# How side chains shape a nanobody's fit to a HEAT repeat protein

The starting design was a nanobody modelled against a helical surface of a HEAT repeat-containing protein from Ekhidna. All structures and binding outcomes described here come from computation, and none was measured.

Target sequence: MPIQDQLAYALDRNDQEPNKILAKQIVDAGGEKEIRELISFIETKPNQRAKSDAILTMAYVAELSPKLMAGQIDFLTHQLASSINRVIFGSMIALAHVAHMRKEKLYKALPKIIDAMDDGTVVTRDHGYRIMITLYADERFQEDMFLLIQEQLIKAPSNQLGQYTERLIPVLNKLHLNTLIETLEERRSDVTNEYHINRLNKNLKKLYKLL

Starting nanobody: QVQLVESGGGLVQPGGSLRLSCAASGFTFGKSGPKVMGWFRQAPGQGLEAVAAIYYNGRNTYYADSVKGRFTISRDNSKNTLYLQMNSLRAEDTAVYYCAALKHYIPGLFIEADYWGQGTLVTVSS

Predicted starting complex, target first:
């Protein structure tokens, strides 16, 4: 009956299926009251499992129906400062799904998004990067986002660099092409894994063809 | 331990030129150091303005619209020094100029620096 009782932790489950089922039920019901109820529950400062499950349910809602979560940018951004890893990456996943609808709001939240990425695990960094790509595709933010994307490409672990480059290429402004090529050429000196080097070289070939 | 020390400020007439230097100690420029270095300025009674930034490879640069074509950022890794060549100076360029080692650089929104210099005054006046 209360929404928090339908979360995986309340059902004594360790998998995400109850949270996914609940997210679908929220979307099917039109969802706005149920989302406020989840937020109110999170604000009671429940235990780590309960808070994580509530945030992950919100992330599943954002995936299924971004518009239901698009009003919650400030709340989700605040959760990025959590000490709980699942709260951090669940919030970043949710933000990434709604970014295209609230680009200016996400742009203003970038300081907190970047702070979370700096200390974040792979999932947090990947979805923060996707937000940057979403904003980059918009002329209003493109120049600023290119600077941040370059920072991410410079810092990316070699096993992530290929994916990050490939997400940028479809939306790349040609004015940034030479700079991107130079950034990736510098990375060639420190990428040693055979598969990562091959992927880097394949992406560079694509970029050189666009000159 | 880390220090950034600016020099080269002073009084100059409109249309003149100055070259600012920023000597770094406590870290070495290059791939292992700060990824982005920048120049910022603050005019009397005004907020801080990003002027120019340069990446660790020495080739990727960005400029504020107000200084494009007149200012050039550069660095010399062997001297561990960042430069700002300022040409065609105008009265509105009067400010204290700071160099910074940048953590994140978003000129339209957000500046996050690991280290700041103490500043050097540039006065453009007849």

Residues are numbered sequentially along each chain, without an antibody numbering scheme.

The binder's CDR3 loop supplied much of the interface. Its Ile106, Pro107, Leu109 and Phe110 covered a largely hydrophobic target patch that included Tyr107, Leu110, Pro111, Leu147 and Leu148. Nearby, binder Lys103 and His104 met the target's acidic Asp118. In CDR2, Tyr55 and Tyr62 rested on target Leu147, while Arg59 paired with target Glu182. From CDR1, Lys31 reached target Asp190 and Lys35 lay against target Ile154.

Each mutant was made from, and compared with, the best design so far, called the reference. The starting design was the first reference.

## 1. Tyrosine 62 to methionine, leucine 109 to valine

Binder Tyr62 had rested on target Leu147, and binder Leu109 on target Tyr107 and Leu110. With methionine and valine in their places, the mutant was predicted to bind worse. It could not be placed reliably on the target. Both edits may have reduced hydrophobic coverage, but their effects could not be separated.

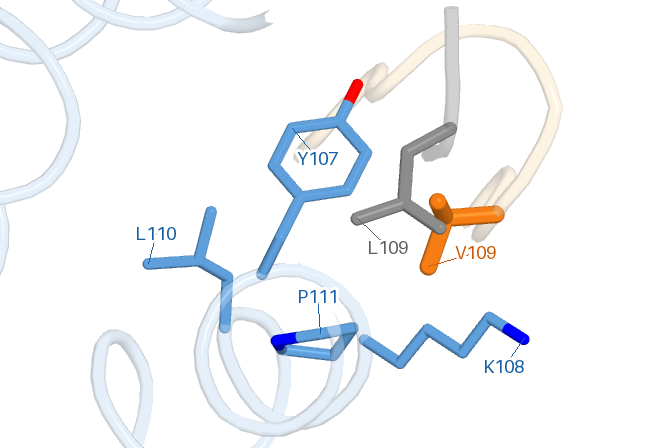
Binder leucine 109 to valine beside target Tyr107, Leu110 and Pro111, with the old side chain gray, the new one orange and target residues blue. These views use one predicted model apiece and draw its polar contacts as dashes; the description keeps to bonds found in a majority of the models.

## 2. Proline 107 to tyrosine

Tyrosine replaced binder Pro107, which had touched target Leu147. The predicted effect was negative, and the binding position became uncertain. Proline restricts the backbone and presents a compact surface, so a larger side chain on a freer backbone may have unsettled CDR3.

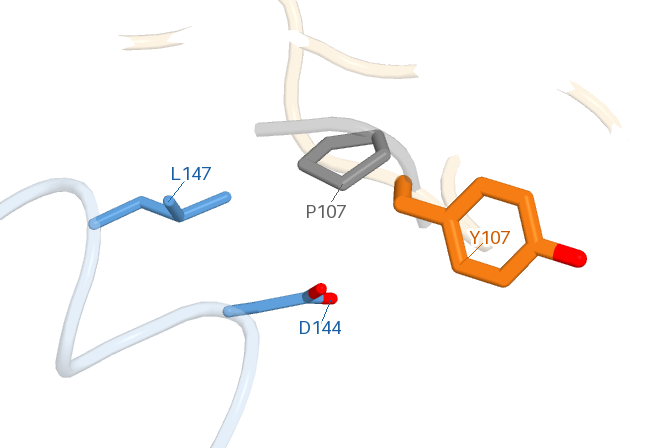
Binder proline 107 to tyrosine, near target Asp144 and Leu147.

## 3. Lysine 31 to proline, leucine 109 to aspartate

Binder Lys31 had formed a salt bridge with target Asp190 and hydrogen bonds to Ser189 and the Glu186 backbone. Binder Leu109 had leaned on target Tyr107 and Leu110. The mutant underperformed in silico and gave no dependable complex. Proline cannot reproduce lysine's charged interactions, and aspartate poorly matches a nonpolar surface, so either edit could have been responsible.

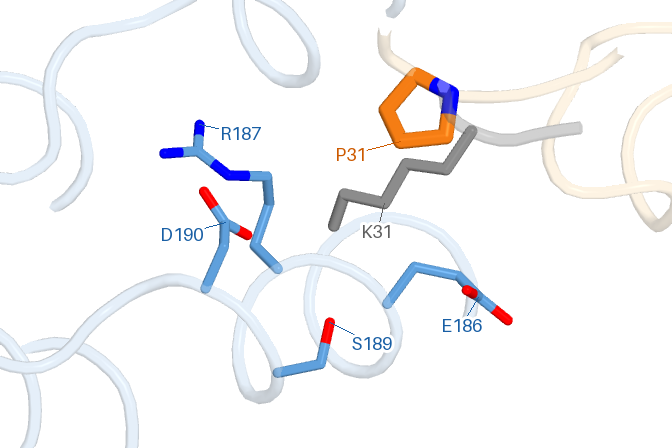
Binder lysine 31 to proline, overlaid on the reference pose near target Glu186, Ser189 and Asp190.

## 4. Isoleucine 106 to proline, glycine 108 to leucine

Binder Ile106 had nestled among target Tyr107, Leu110, Asp144 and Leu148, whereas binder Gly108 had no consistent partner. This pair came out behind in the prediction. The new contacts were uncertain, but stiffening one position and adding bulk at another plausibly distorted the loop.

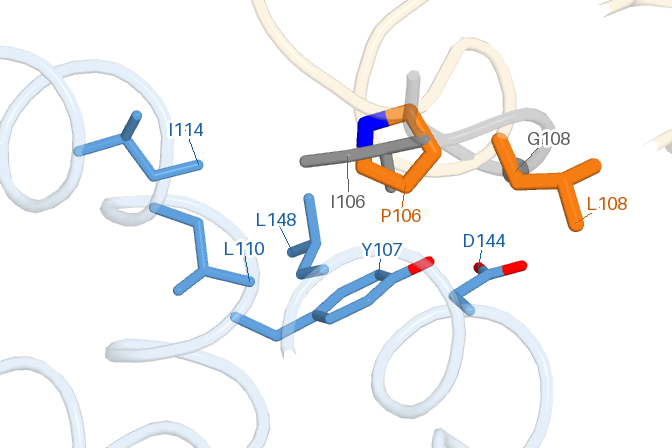
Binder isoleucine 106 to proline and glycine 108 to leucine, with target Tyr107, Leu110, Asp144 and Leu148.

## 5. Proline 107 to arginine, leucine 109 to isoleucine

The binder's proline had contacted target Leu147, and its leucine target Tyr107 and Leu110. Together the edits were predicted to diminish binding. No trustworthy arrangement emerged. Arginine might seem suited to nearby target Asp144, but losing the proline ring or moving the leucine's branch point may have cost more than any attraction offered.

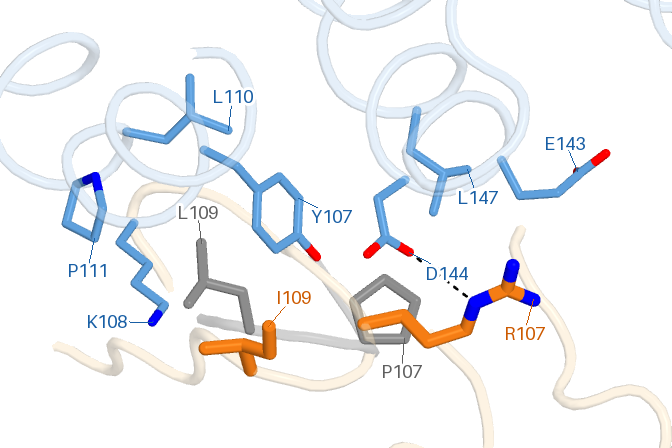
Binder proline 107 to arginine and leucine 109 to isoleucine, facing target Tyr107, Leu110, Asp144 and Leu147.

## 6. Asparagine 60 to isoleucine

Asn60, in the binder's CDR2, had only grazed target Gln150 and Thr179. The isoleucine mutant was predicted to bind far better and became the reference.

Ile60 settled against target Gln150, Glu151 and Ile154, and the nanobody shifted. Binder Lys35 left target Ile154 for a salt bridge with Asp118, though it also approached the like charge of target Lys155. Binder Tyr55 moved from target Leu147 to Glu151, and binder Tyr56 lost contact with target Ile154. The gain probably arose because a nonpolar side chain could cover both the target's isoleucine and the carbon stems of its polar neighbours, favoring a different seating.

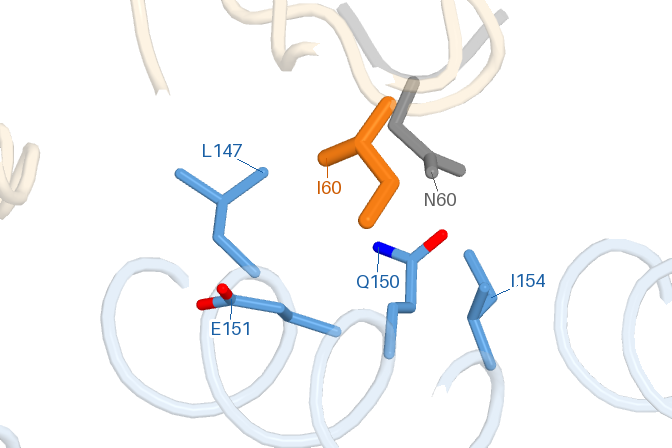
Binder asparagine 60 to isoleucine among target Leu147, Gln150, Glu151 and Ile154, with the old binder overlaid on the new pose.

## 7. Leucine 109 to aspartate

In the new reference, binder Leu109 lay against target Tyr107, Lys108 and Pro111, and its backbone hydrogen-bonded to that tyrosine. Aspartate here had a strongly negative predicted effect, leaving no reliable binding position. A short, charged side chain probably lost the nonpolar contact and was costly to withdraw from water.

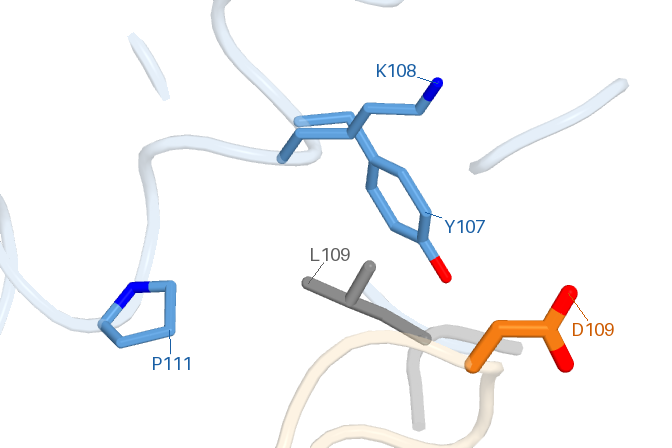
Binder leucine 109 to aspartate, superimposed on the reference pose beside target Tyr107, Lys108 and Pro111.

## 8. Lysine 35 to glycine, leucine 109 to glycine

Binder Lys35 had paired with target Asp118, while binder Leu109 had covered target Tyr107, Lys108 and Pro111. The double glycine mutant came out far behind in the prediction. Its placement was unresolved, although removing two side chains presumably sacrificed contacts and loosened the loops.

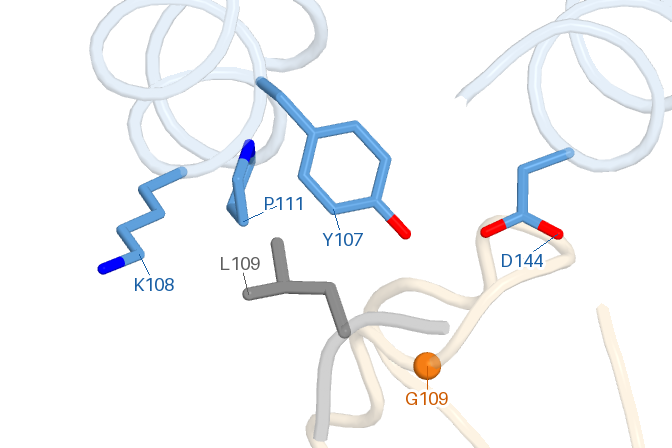
Binder leucine 109 to glycine, laid onto the reference pose near target Tyr107, Lys108 and Pro111.

## 9. Proline 107 to arginine, leucine 109 to asparagine

Binder Pro107 now sat against target Asp144 and Leu147, with binder Leu109 still on the patch around target Tyr107. This mutant underperformed badly in silico, and its contacts could not be assigned. Two polar replacements likely suited this mostly nonpolar region poorly, though neither could be blamed individually.

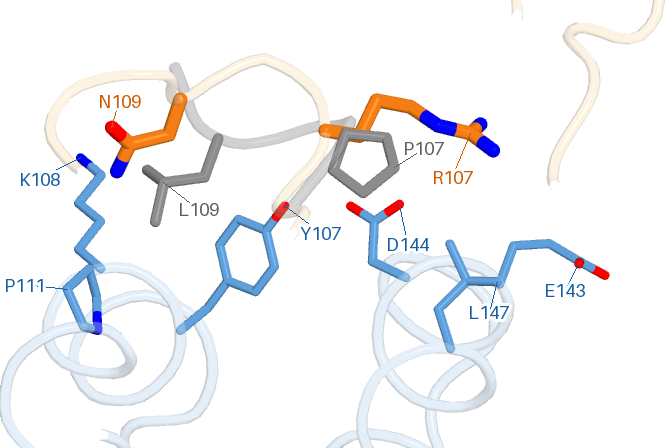
Binder proline 107 to arginine and leucine 109 to asparagine, opposite target Tyr107, Pro111, Asp144 and Leu147.

## 10. Glycine 108 to valine

The backbone of binder Gly108 had hydrogen-bonded to target Tyr107 and Asp144. With valine there, the nanobody was predicted to bind much worse. Val108 merely brushed those partners, binder Ile106 lost target Asp144, and binder Leu109 lost target Pro111. Glycine probably allowed a close-fitting turn that a larger residue could not easily adopt.

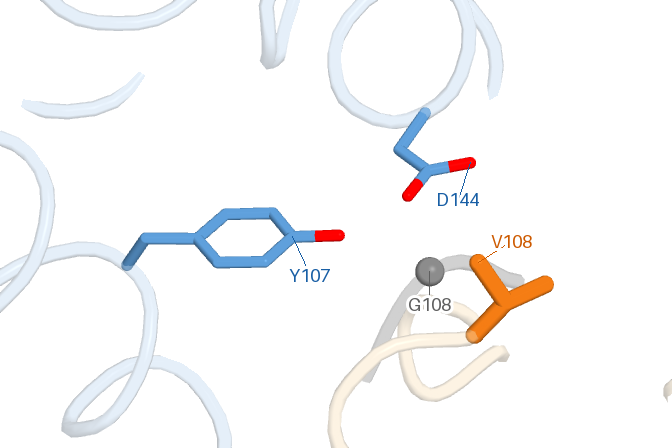
Binder glycine 108 to valine, next to target Tyr107 and Asp144.

## 11. Arginine 59 to glycine, leucine 109 to phenylalanine

Binder Arg59 had formed a salt bridge with target Glu186, and binder Leu109 had met target Tyr107, Lys108 and Pro111. The edits were predicted to diminish binding sharply. Without a credible complex, the cause remained open: the missing charge pair, an ill-fitting aromatic ring, or both.

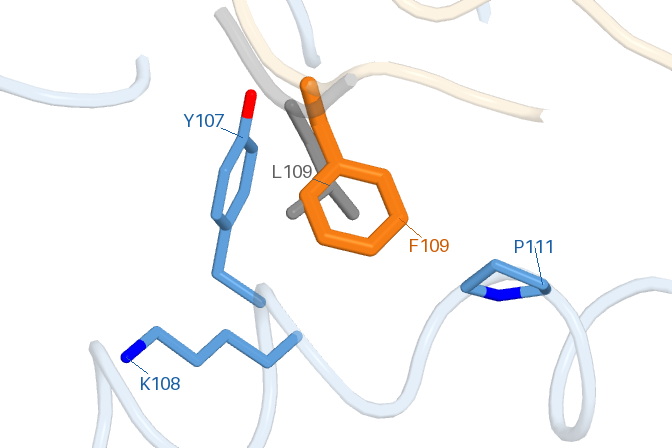
Binder leucine 109 to phenylalanine, with target Tyr107, Lys108 and Pro111.

## 12. Isoleucine 106 to alanine, proline 107 to lysine

Between them, these binder residues had covered target Tyr107, Leu110, Asp144, Leu147 and Leu148. The predicted effect was large and negative, with no clear binding arrangement. Alanine may have left the isoleucine's space unfilled, while lysine removed the proline's backbone restraint.

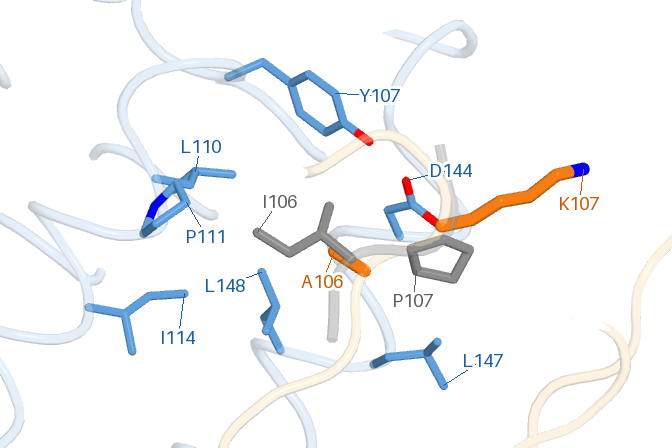
Binder isoleucine 106 to alanine and proline 107 to lysine, amid target Tyr107, Leu110, Asp144, Leu147 and Leu148.

## 13. Histidine 104 to asparagine, leucine 109 to isoleucine

Binder His104 had rested on target Pro111 and Ile114 and hydrogen-bonded to Asp115. Binder Leu109 had contacted target Tyr107, Lys108 and Pro111. The mutant came out behind in the prediction.

Asn104 made only glancing contacts. Ile109 kept target Tyr107 and Pro111 but lost Lys108 and the backbone hydrogen bond. Elsewhere, binder Ile106 gained target Ile114, while binder Tyr55 lost target Glu151. Even these chemically modest changes seemed to loosen the fit.

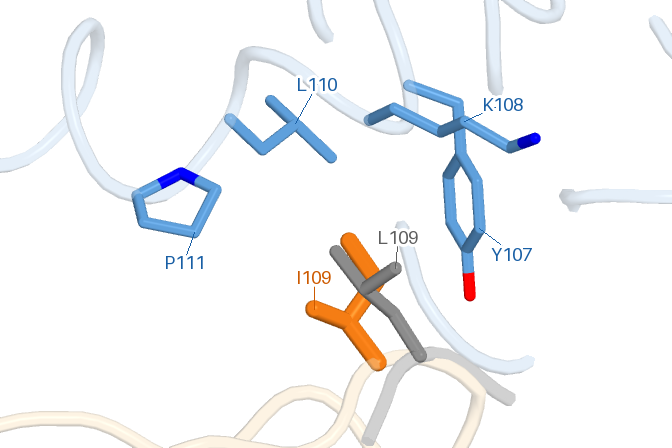
Binder leucine 109 to isoleucine, alongside target Tyr107, Lys108, Leu110 and Pro111.

## 14. Lysine 35 to arginine, asparagine 57 to serine

Binder Lys35 had paired with target Asp118 near target Lys155, and binder Asn57 had scarcely reached target Ile154. The mutant outperformed the reference by a wide margin in silico, and both edits were carried forward.

Arg35 formed salt bridges with target Asp115 and Asp118. Ser57 lay against target Ile154 and hydrogen-bonded to Glu151 through both side chain and backbone. The backbone of binder Tyr56 also bonded to that glutamate, and binder Ile60 gained target Leu147. The small serine may have let CDR2 approach more closely, although either edit could have contributed.

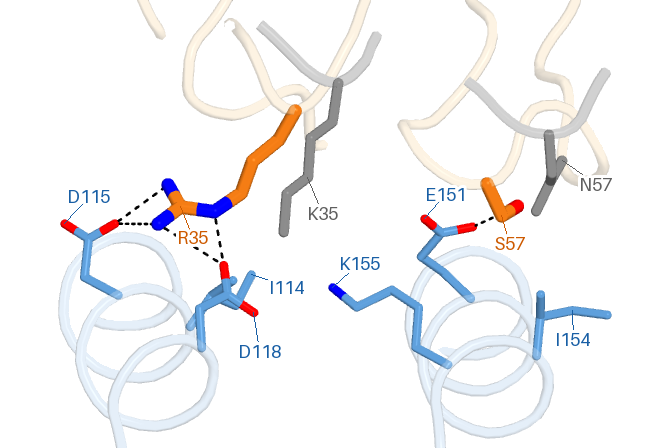
Binder lysine 35 to arginine and asparagine 57 to serine, with target Asp115, Asp118, Glu151 and Ile154.

## 15. Isoleucine 60 to tryptophan, isoleucine 106 to tyrosine

Binder Ile60 had fitted against target Leu147, Gln150, Glu151 and Ile154, and binder Ile106 among target Tyr107, Leu110, Pro111, Asp144 and Leu148. The aromatic pair was predicted to bind far worse and could not be positioned with confidence. One or both rings were probably too large for these closely surrounded sites.

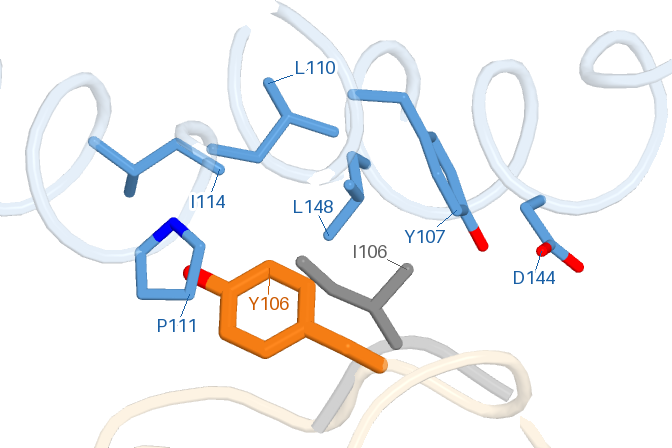
Binder isoleucine 106 to tyrosine, among target Tyr107, Leu110, Pro111, Asp144 and Leu148.

## 16. Arginine 35 to lysine, isoleucine 111 to arginine

Binder Arg35 had bridged target Asp115 and Asp118, and binder Ile111 had touched target Pro111. The predicted effect was positive, making this mutant the reference.

The restored Lys35 only skimmed target Asp118, binder Arg111 found no steady partner, and binder Leu109 lost target Pro111. These contacts did not explain the improvement. They did suggest that the salt bridges from position 35 were dispensable in this setting.

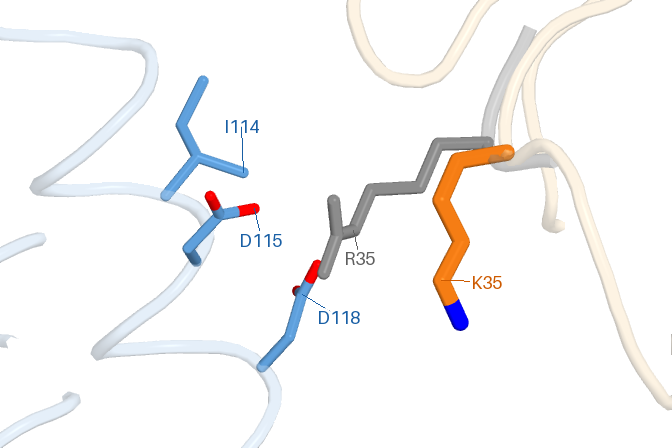
Binder arginine 35 to lysine, near target Ile114, Asp115 and Asp118.

## 17. Tyrosine 56 to leucine, glycine 108 to leucine

Both binder residues had made backbone hydrogen bonds, Tyr56 to target Glu151 and Gly108 to target Asp144. The two leucines were predicted to diminish binding greatly.

Leu56 made no lasting contact, whereas Leu108 kept its hydrogen bond and pressed against target Tyr107 and Asp144. The lost CDR2 bond, or strain from replacing glycine in CDR3, may have outweighed that added contact.

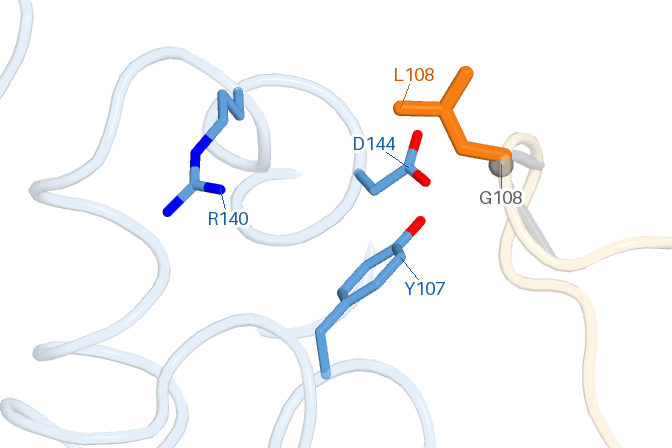
Binder glycine 108 to leucine, beside target Tyr107, Arg140 and Asp144.

## The resulting design and the target's preferences

Mutant 16 was the best overall and was predicted to bind far better than the start. It carried three net edits: asparagine 57 to serine, asparagine 60 to isoleucine and isoleucine 111 to arginine. Its interface was modelled with confidence.

Final nanobody: QVQLVESGGGLVQPGGSLRLSCAASGFTFGKSGPKVMGWFRQAPGQGLEAVAAIYYSGRITYYADSVKGRFTISRDNSKNTLYLQMNSLRAEDTAVYYCAALKHYIPGLFREADYWGQGTLVTVSS

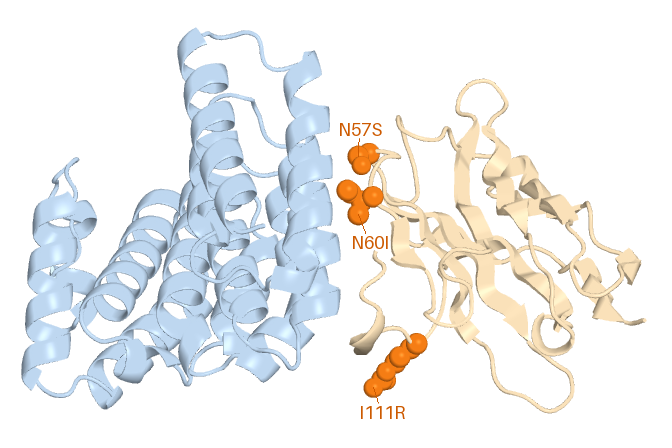
The whole final complex, with the target pale blue, the binder pale orange and side chains that differ from the start as orange spheres.

In CDR3, the predictions favored a compact hydrophobic tip. Binder Ile106 filled the space around target Leu110 and Leu148, binder Pro107 covered target Leu147, binder Gly108 offered its backbone to target Asp144, and binder Leu109 lay on target Tyr107 and Lys108.

In CDR2, they favored a medium-sized nonpolar side chain at position 60, the only gain traced to a single edit. A small hydrogen-bonding residue at 57 appeared to suit target Glu151, though it was never tested alone. Binder Tyr55 and Tyr62 added contact with target Glu151 and Leu147. Around this core, binder Arg59 paired with target Glu186, while binder Lys103 and His104 engaged target Asp115.

On the evidence of single edits, the predictions disfavored tyrosine at binder position 107, valine at 108 and aspartate at 109. Paired edits argued less directly against large aromatics at 60 and 106, and against other replacements for Leu109. Every mutant that altered positions 106 to 109 fell behind in silico, which favored preserving that loop's shape and refining the contacts beside it.